Client: The target is a peptidoglycan binding-like domain-containing protein from the Parcubacteria group: MDFFGDDVKKKSYETRLIPHEWREDIFRPGSANKDILSLQAALIIEGFYPPAGNSLNECPMSGNFGACTEKAVKAFQKKYGIMPQSGYVGEKTRSKLNELYKK

The starting nanobody, numbered sequentially, is: QVQLVESGGGLVQAGGSLRLSCAASERNFIIVRMGWFRQAPGKEREFVAAILWRRGITDYADSVKGRFTISRDNNKNTISLQMNSLKPEDTAVYYCAARAFVFEDGTVLLGLHWGQGTQVTVSS

The two are predicted to dock like this:
């Protein structure tokens, strides 16, 4: 398998993750991968991802919403006084994320 | 700013060995995979070897399998390429490449980054 084969002729190949606008809530696994990747990037900037005691090997930047992401979202919600601290991205959490990371 | 710095190139006789290293010198850089490409004069840049950072899964071009070994060393954001049984056909500029997240000036980009290259010359 050639991990870089499709990109070998390009000097750069970029996908912008931040700034980002979250237009939908993220209540469960299976949300859009790009929204989750940008969420994980924001949580890294905030210092909550990977969660304390974990590494990026245990908690990859995968675009999958798992236990690591849930734990980091709870920390985000606690920092910004968002209730409930559900660990999922509802309207209040999405609004705060867009306030901080949308253009 | 993200910089990839290669080292370890040089002149070696056929059948010999060299070890290349590549380090990312920036702290706002989270690696997905790193690898090596090479370009001989008058030829297109070709894939040599890569490692998926998280799982350590390696991949090699058929022309180097069994002779080259890519590894991640104990220092983070550094890879090495052990090149054994070198042939004149391995003569090329070897480029380090990384696919990585870059955190810069309020942006985060997932991109592909290249080093400046290191010359490997294998004489008969």
């Amino acid at each position: 398998m050639d991990f870089f084969g499709d990109d070998v002729k390009k000097k750069s190949y970029e996908t912008r993750l931040i700034p980002h606008e979250w237009r939908e809530d993220i209540f469960r696994p299976g949300s859009a991968n790009k929204d989750i990747l940008s969420l994980q990037a924001a949580l890294i900037i905030e210092g909550f991802y990977p969660p304390a005691g974990n590494s990026l090997n245990e908690c990859p930047m995968s675009g999958n919403f798992g236990a690591c992401t849930e734990k980091a979202v709870k920390a985000f919600q606690k920092k910004y006084g968002i209730m409930p601290q559900s660990g999922y991205v509802g309207e209040k959490t999405r609004s705060k994320l867009n306030e901080l990371y949308k253009k | 700013q993200v910089q990839l710095v290669e080292s370890g190139g040089g002149l070696v006789q056929a059948g010999g060995s060299l070890r290349l290293s590549c380090a990312a010198s920036e702290r706002n850089f989270i690696i997905v995979r790193m690898g090596w490409f090479r370009q001989a004069p008058g030829k297109e840049r070709e894939f040599v070897a890569a490692i998926l950072w998280r799982r350590g899964i390696t991949d090699y071009a058929d022309s180097v399998k069994g002779r080259f070994t890519i590894s991640r060393d104990n220092n983070k954001n550094t890879i090495s390429l052990q090149m054994n049984s070198l042939k004149p056909e391995d003569t090329a500029v070897y480029y380090c490449a990384a696919r990585a997240f870059v955190f810069e000036d309020g942006t985060v980009l997932l991109g592909l980054h290249w080093g400046q290259g290191t010359q490997v010359t294998v004489s008969s």

Consultant: All structures and mutation effects here are computed predictions, not measurements.

Client: What happens with R to Y at position 54, R to K at 99, F to I at 103 and V to G at 108?

Consultant: The set is expected to hurt, so the starting design remains the reference. Originally, CDR2's R54 meets target N57 and P60. In CDR3, R99 hydrogen-bonds to target Y13, F103 covers I44 and I45, and V108 pairs backbones with L17 and I18. The variant has no reliable placement, leaving the cause unclear.

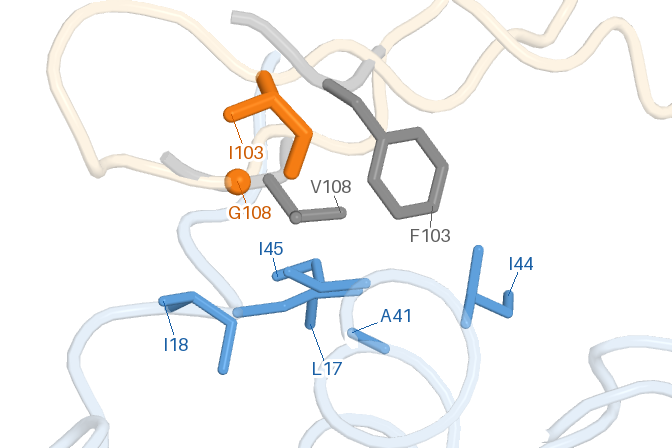
V to G at 108 and F to I at 103 near L17, I18, I44 and I45, with old side chains gray, new ones orange and target residues blue. The close-ups each come from a single predicted structure, whose polar contacts are dashed; the discussion ignores those that don't recur across predictions.

Client: And L to R at position 110?

Consultant: That is expected to help, and becomes the reference. This CDR3 residue keeps its backbone hydrogen bond to target T15 and now reaches L17 and L37, probably because arginine's long stem can lie against leucines.

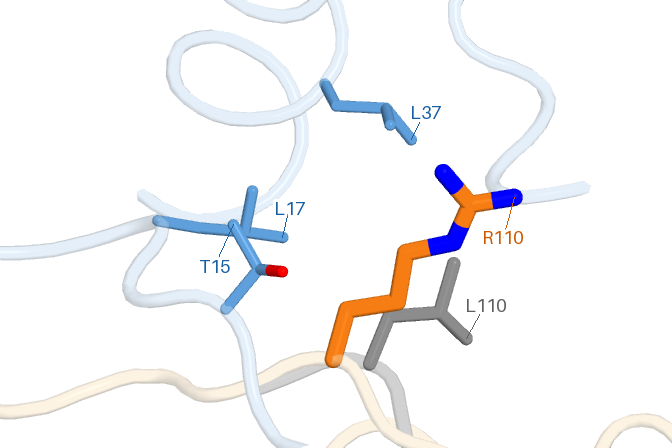
L to R at 110 near target T15, L17 and L37.

Client: What about I to A at position 51?

Consultant: It should hurt. This CDR2 isoleucine has no stable target contact, and alanine only grazes target F3. Contacts don't explain the loss; isoleucine may support the nanobody's fold.

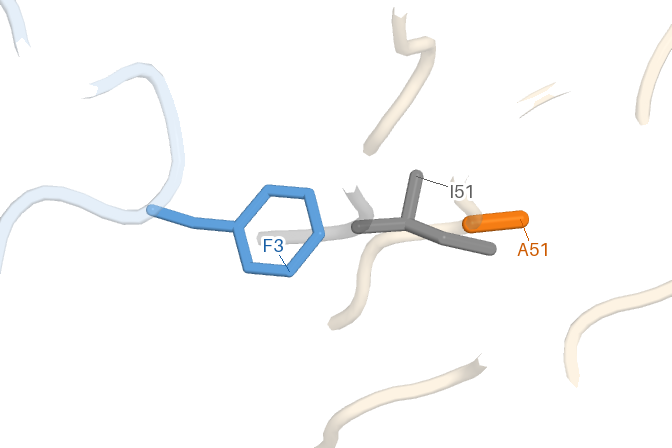
I to A at 51 near target F3.

Client: Take A to R at position 50, L to Y at 52, R to G at 55 and L to F at 109.

Consultant: Together they are expected to help, and all enter the reference. In CDR2, position 50 stays against target F3 and F4, 52 leaves F3, and 55 still skims N57. In CDR3, F109 adds target T15 to E14 and R16. The broader ring may contribute, but no mutation is isolated.

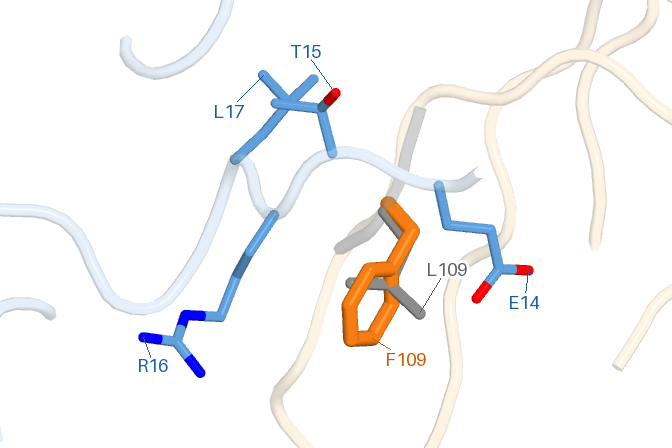
L to F at 109 near target E14, T15 and R16.

Client: How about A to I at position 98 with G to L at 111?

Consultant: This CDR3 pair should help, and is carried forward. Position 98 still has no lasting target contact, and 111 only brushes target Y13 and E14, so neither explains the gain. The larger side chains might steady the loop.

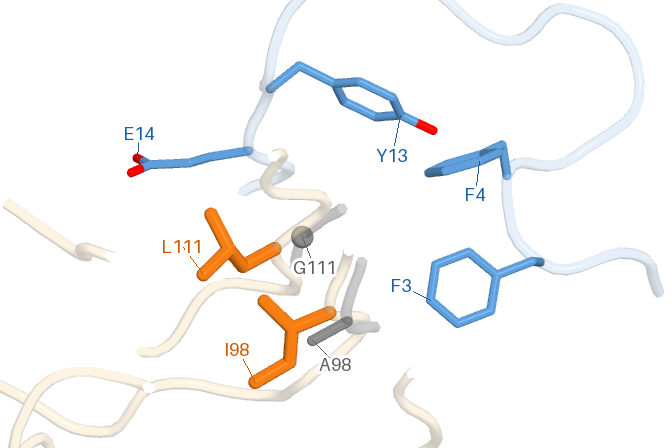
G to L at 111 and A to I at 98 near target F3, F4, Y13 and E14.

Client: Consider I to T at position 30, R to K at 54, V to I at 108 and L to S at 111.

Consultant: Expect these to hurt badly. CDR1's position 30 loses target L56, and 54 loses its hydrogen bond to N57. I108 keeps its backbone pairing but trades target L17 and A41 packing for I45, while binder F103 loses I44 and I45, possibly through crowding.

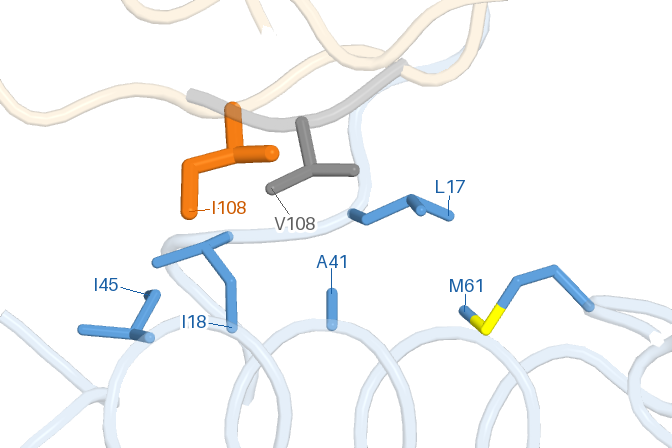
V to I at 108 near target L17, I18, A41 and I45.

Client: And R to G at position 54, R to L at 99, F to W at 103 and V to W at 108?

Consultant: They are expected to hurt greatly, with no trustworthy pose emerging. Two tryptophans may overfill the space around target A41, and neither G54 nor L99 can reproduce arginine's side-chain hydrogen bonds.

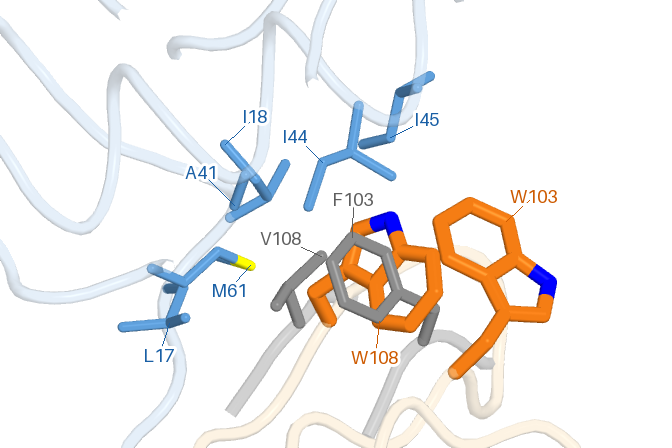
V to W at 108 and F to W at 103 near target L17, A41, I44 and I45.

Client: What of R to G at position 33, G to N at 55, F to D at 101 and L to I at 112?

Consultant: This should also hurt greatly, and the pose is uncertain. In the reference, CDR1's R33 hydrogen-bonds to target F3, and CDR3's L112 rests on F4 and Y13. Binder F101 lies against target L17, L37 and M61, a greasy patch likely to disfavor aspartate.

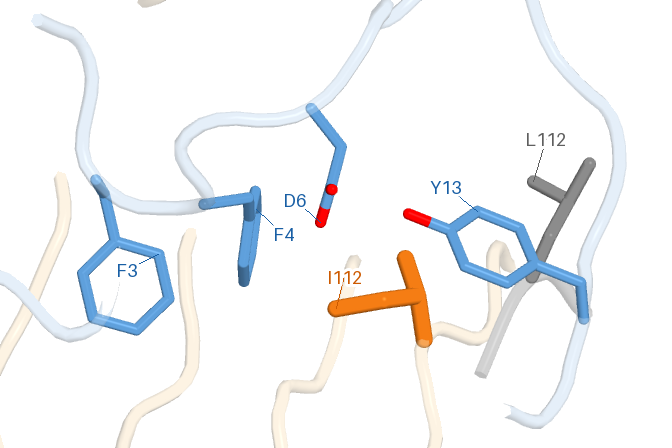
L to I at 112 near target F4 and Y13.

Client: Suppose R goes to E at position 50 and V to P at 108.

Consultant: The pair is predicted to hurt substantially. E50 shifts from target F3 to F4 and brings its negative charge near D2. Proline lacks an amide hydrogen, and 108 keeps its backbone bond to target L17 but loses the one to I18. Either could matter.

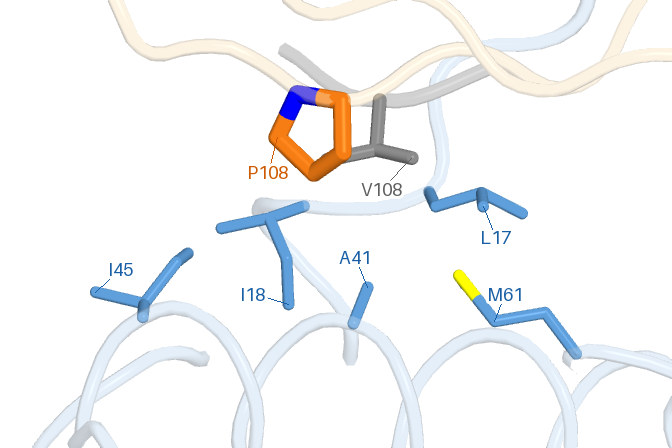
V to P at 108 near target L17 and I18.

Client: How about R to L at position 33, R to Y at 54, F to L at 101 and L to N at 111?

Consultant: That trial should hurt considerably. Hydrogen bonds from 33 to target F3 and from 54 to N57 disappear, and L101 only skims the hydrophobic patch. N111 gains a hydrogen bond to target E14, apparently too little compensation.

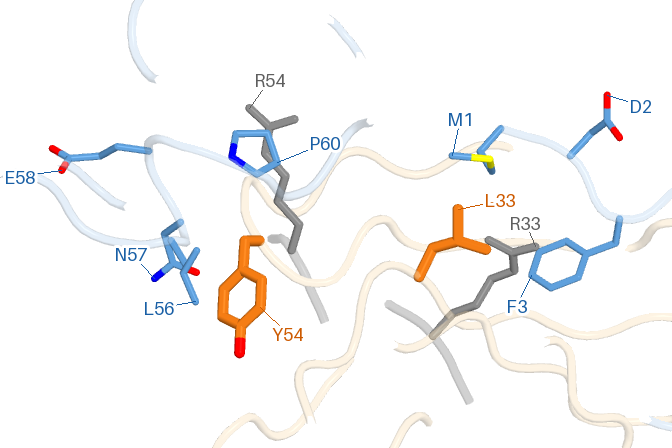
R to Y at 54 and R to L at 33 near target F3, L56, N57 and P60.

Client: And R to N at position 33 alone?

Consultant: It is expected to make little difference, and is not kept. The bond to target F3 goes, but N33, R50 and R99 all settle against target F4, perhaps offsetting it.

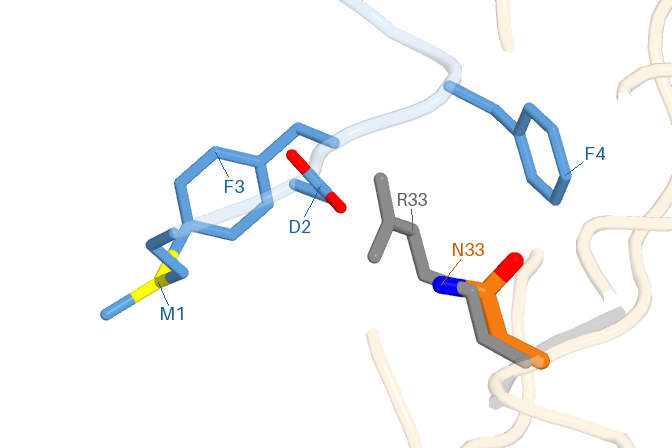
R to N at 33 near target F3 and F4.

Client: What about R to K at position 33 with F to W at 103?

Consultant: Expect that to hurt a lot. K33 touches target F3 and F4 without the hydrogen bond. Where F103 contacts target A41, I44, I45 and M61, tryptophan retains only I44. Since position 33 tolerates asparagine, a poorly fitting tryptophan is the likelier cause.

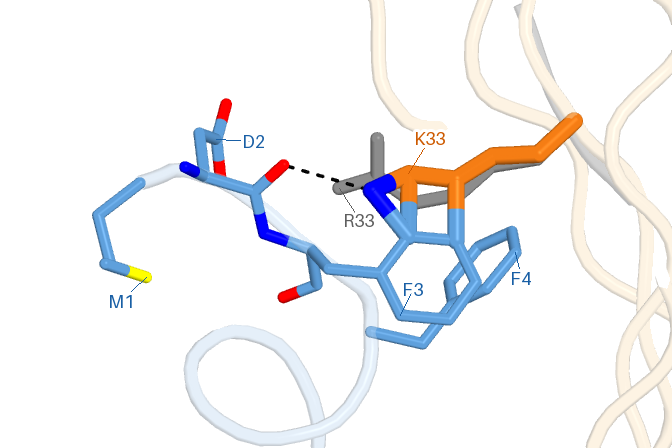
R to K at 33 near target F3 and F4.

Client: Take R to Q at position 54 and V to L at 108.

Consultant: These are expected to hurt sharply, and no dependable pose results. Glutamine may fall short of target N57, or leucine may crowd L17, I18 and A41.

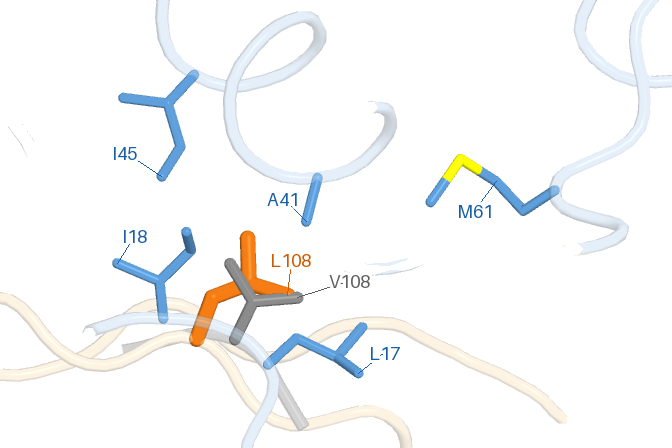
V to L at 108 near target L17, I18 and A41.

Client: And R to W at position 50, R to M at 99, F to V at 101 and R to H at 110?

Consultant: The combination should hurt. H110 keeps the bond to target T15 and spreads over F3, F4, Y13 and L17. However, W50 leaves target F3, M99 loses the Y13 hydrogen bond, and V101 gives up L17 and L37, which may outweigh that.

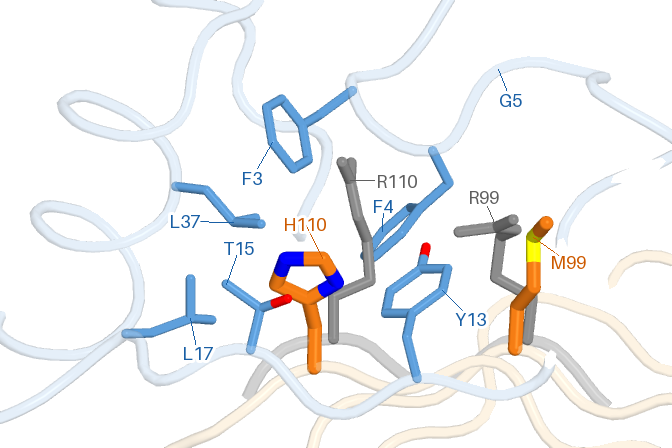
R to H at 110 and R to M at 99 near target F4, Y13, T15 and L17.

Client: What does F to G at position 103 do?

Consultant: On its own, it is expected to hurt severely. Packing against target A41, I44, I45 and M61 vanishes, and binder I30 and R54 lose contacts too, suggesting that the ring anchors the wider interface.

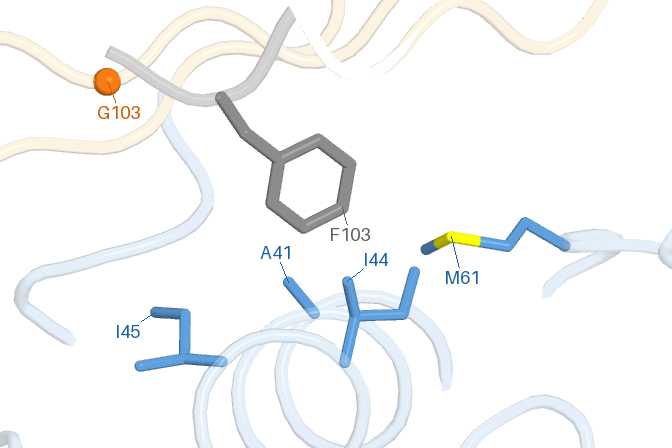
F to G at 103 near target A41, I44, I45 and M61.

Client: And F to I at position 103?

Consultant: That too should hurt severely. Isoleucine merely grazes target I44, so hydrophobicity alone seems insufficient; the site apparently needs phenylalanine's reach and flat shape.

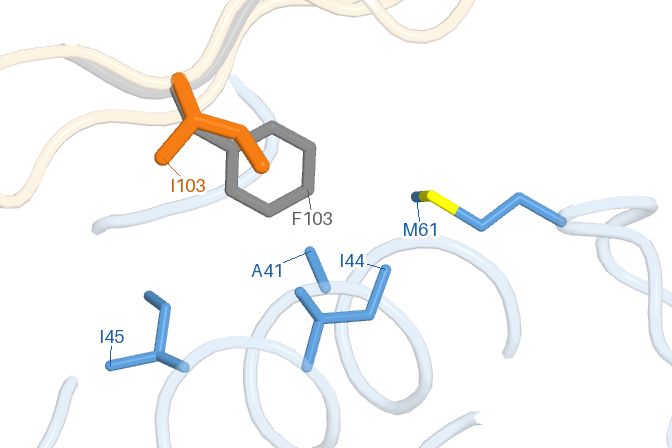
F to I at 103 near target A41, I44, I45 and M61.

Client: Consider R to I at position 33, F to S at 103, F to N at 109 and H to Y at 113.

Consultant: They are predicted to hurt heavily. N109 gains a hydrogen bond to target E14, but I33 loses its bond to F3, and CDR3's Y113 loses its bond to S12. S103 leaves the hydrophobic site, probably explanation enough given glycine's result.

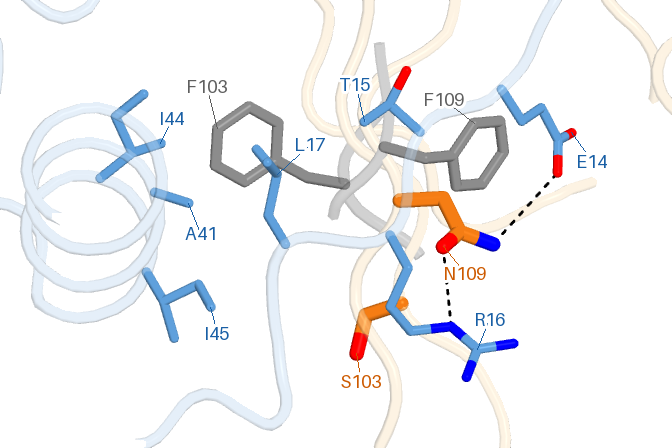
F to N at 109 and F to S at 103 near target E14, I44 and I45.

Client: How about I to K at position 98, F to Y at 101, R to P at 110 and L to F at 112?

Consultant: These should hurt greatly, and the variant cannot be placed reliably. Proline could disrupt backbone pairing with target T15, and the larger residues at 101 and 112 may not fit.

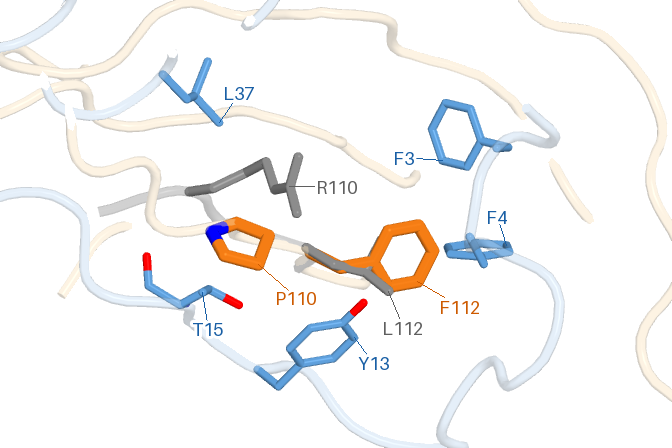
L to F at 112 and R to P at 110 near target F4, Y13 and T15, with the variant overlaid on the reference pose.

Client: And R to K at position 50 with G to V at 55?

Consultant: The pair is expected to hurt. K50 moves from target F3 to F4, and both 54 and 55 lose hydrogen bonds to N57. Valine may restrict a turn that glycine permits.

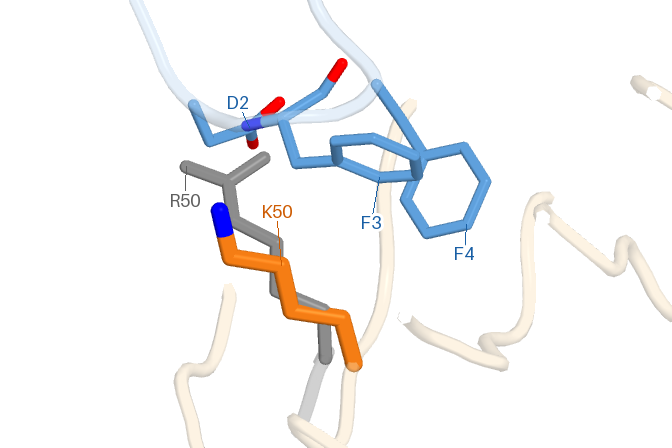
R to K at 50 near target F3 and F4.

Client: Which design comes out best?

Consultant: The reference carrying R50, Y52, G55, I98, F109, R110 and L111. It is predicted to be far better than the start, with moderate confidence in its interface: QVQLVESGGGLVQAGGSLRLSCAASERNFIIVRMGWFRQAPGKEREFVARIYWRGGITDYADSVKGRFTISRDNNKNTISLQMNSLKPEDTAVYYCAIRAFVFEDGTVFRLLHWGQGTQVTVSS

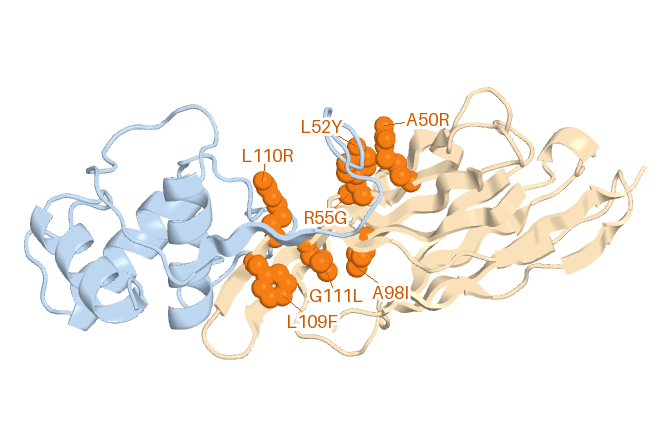
The final complex, with the target pale blue, the binder pale orange and mutated side chains as orange spheres.

Client: What does this target want from a binder?

Consultant: The predictions favor a CDR3 that pairs backbones with the target's Y13 to I18 strand through positions 108, 110 and 112, and fills the neighboring hydrophobic surface. The clearest requirement is phenylalanine at 103, against target A41, I44, I45 and M61. Arginine beats leucine at 110, while position 33 accepts asparagine as well as arginine.

Combined mutations suggest, less directly, keeping phenylalanine at 101, compact valine at 108, leucine at 112, arginine at 99, and arginine and glycine at 54 and 55 beside target N57. The predictions discourage shrinking 103 or I51 and, more tentatively, prolines in the pairing strand, bulky residues at 103 or 108, and negative charge near target D2.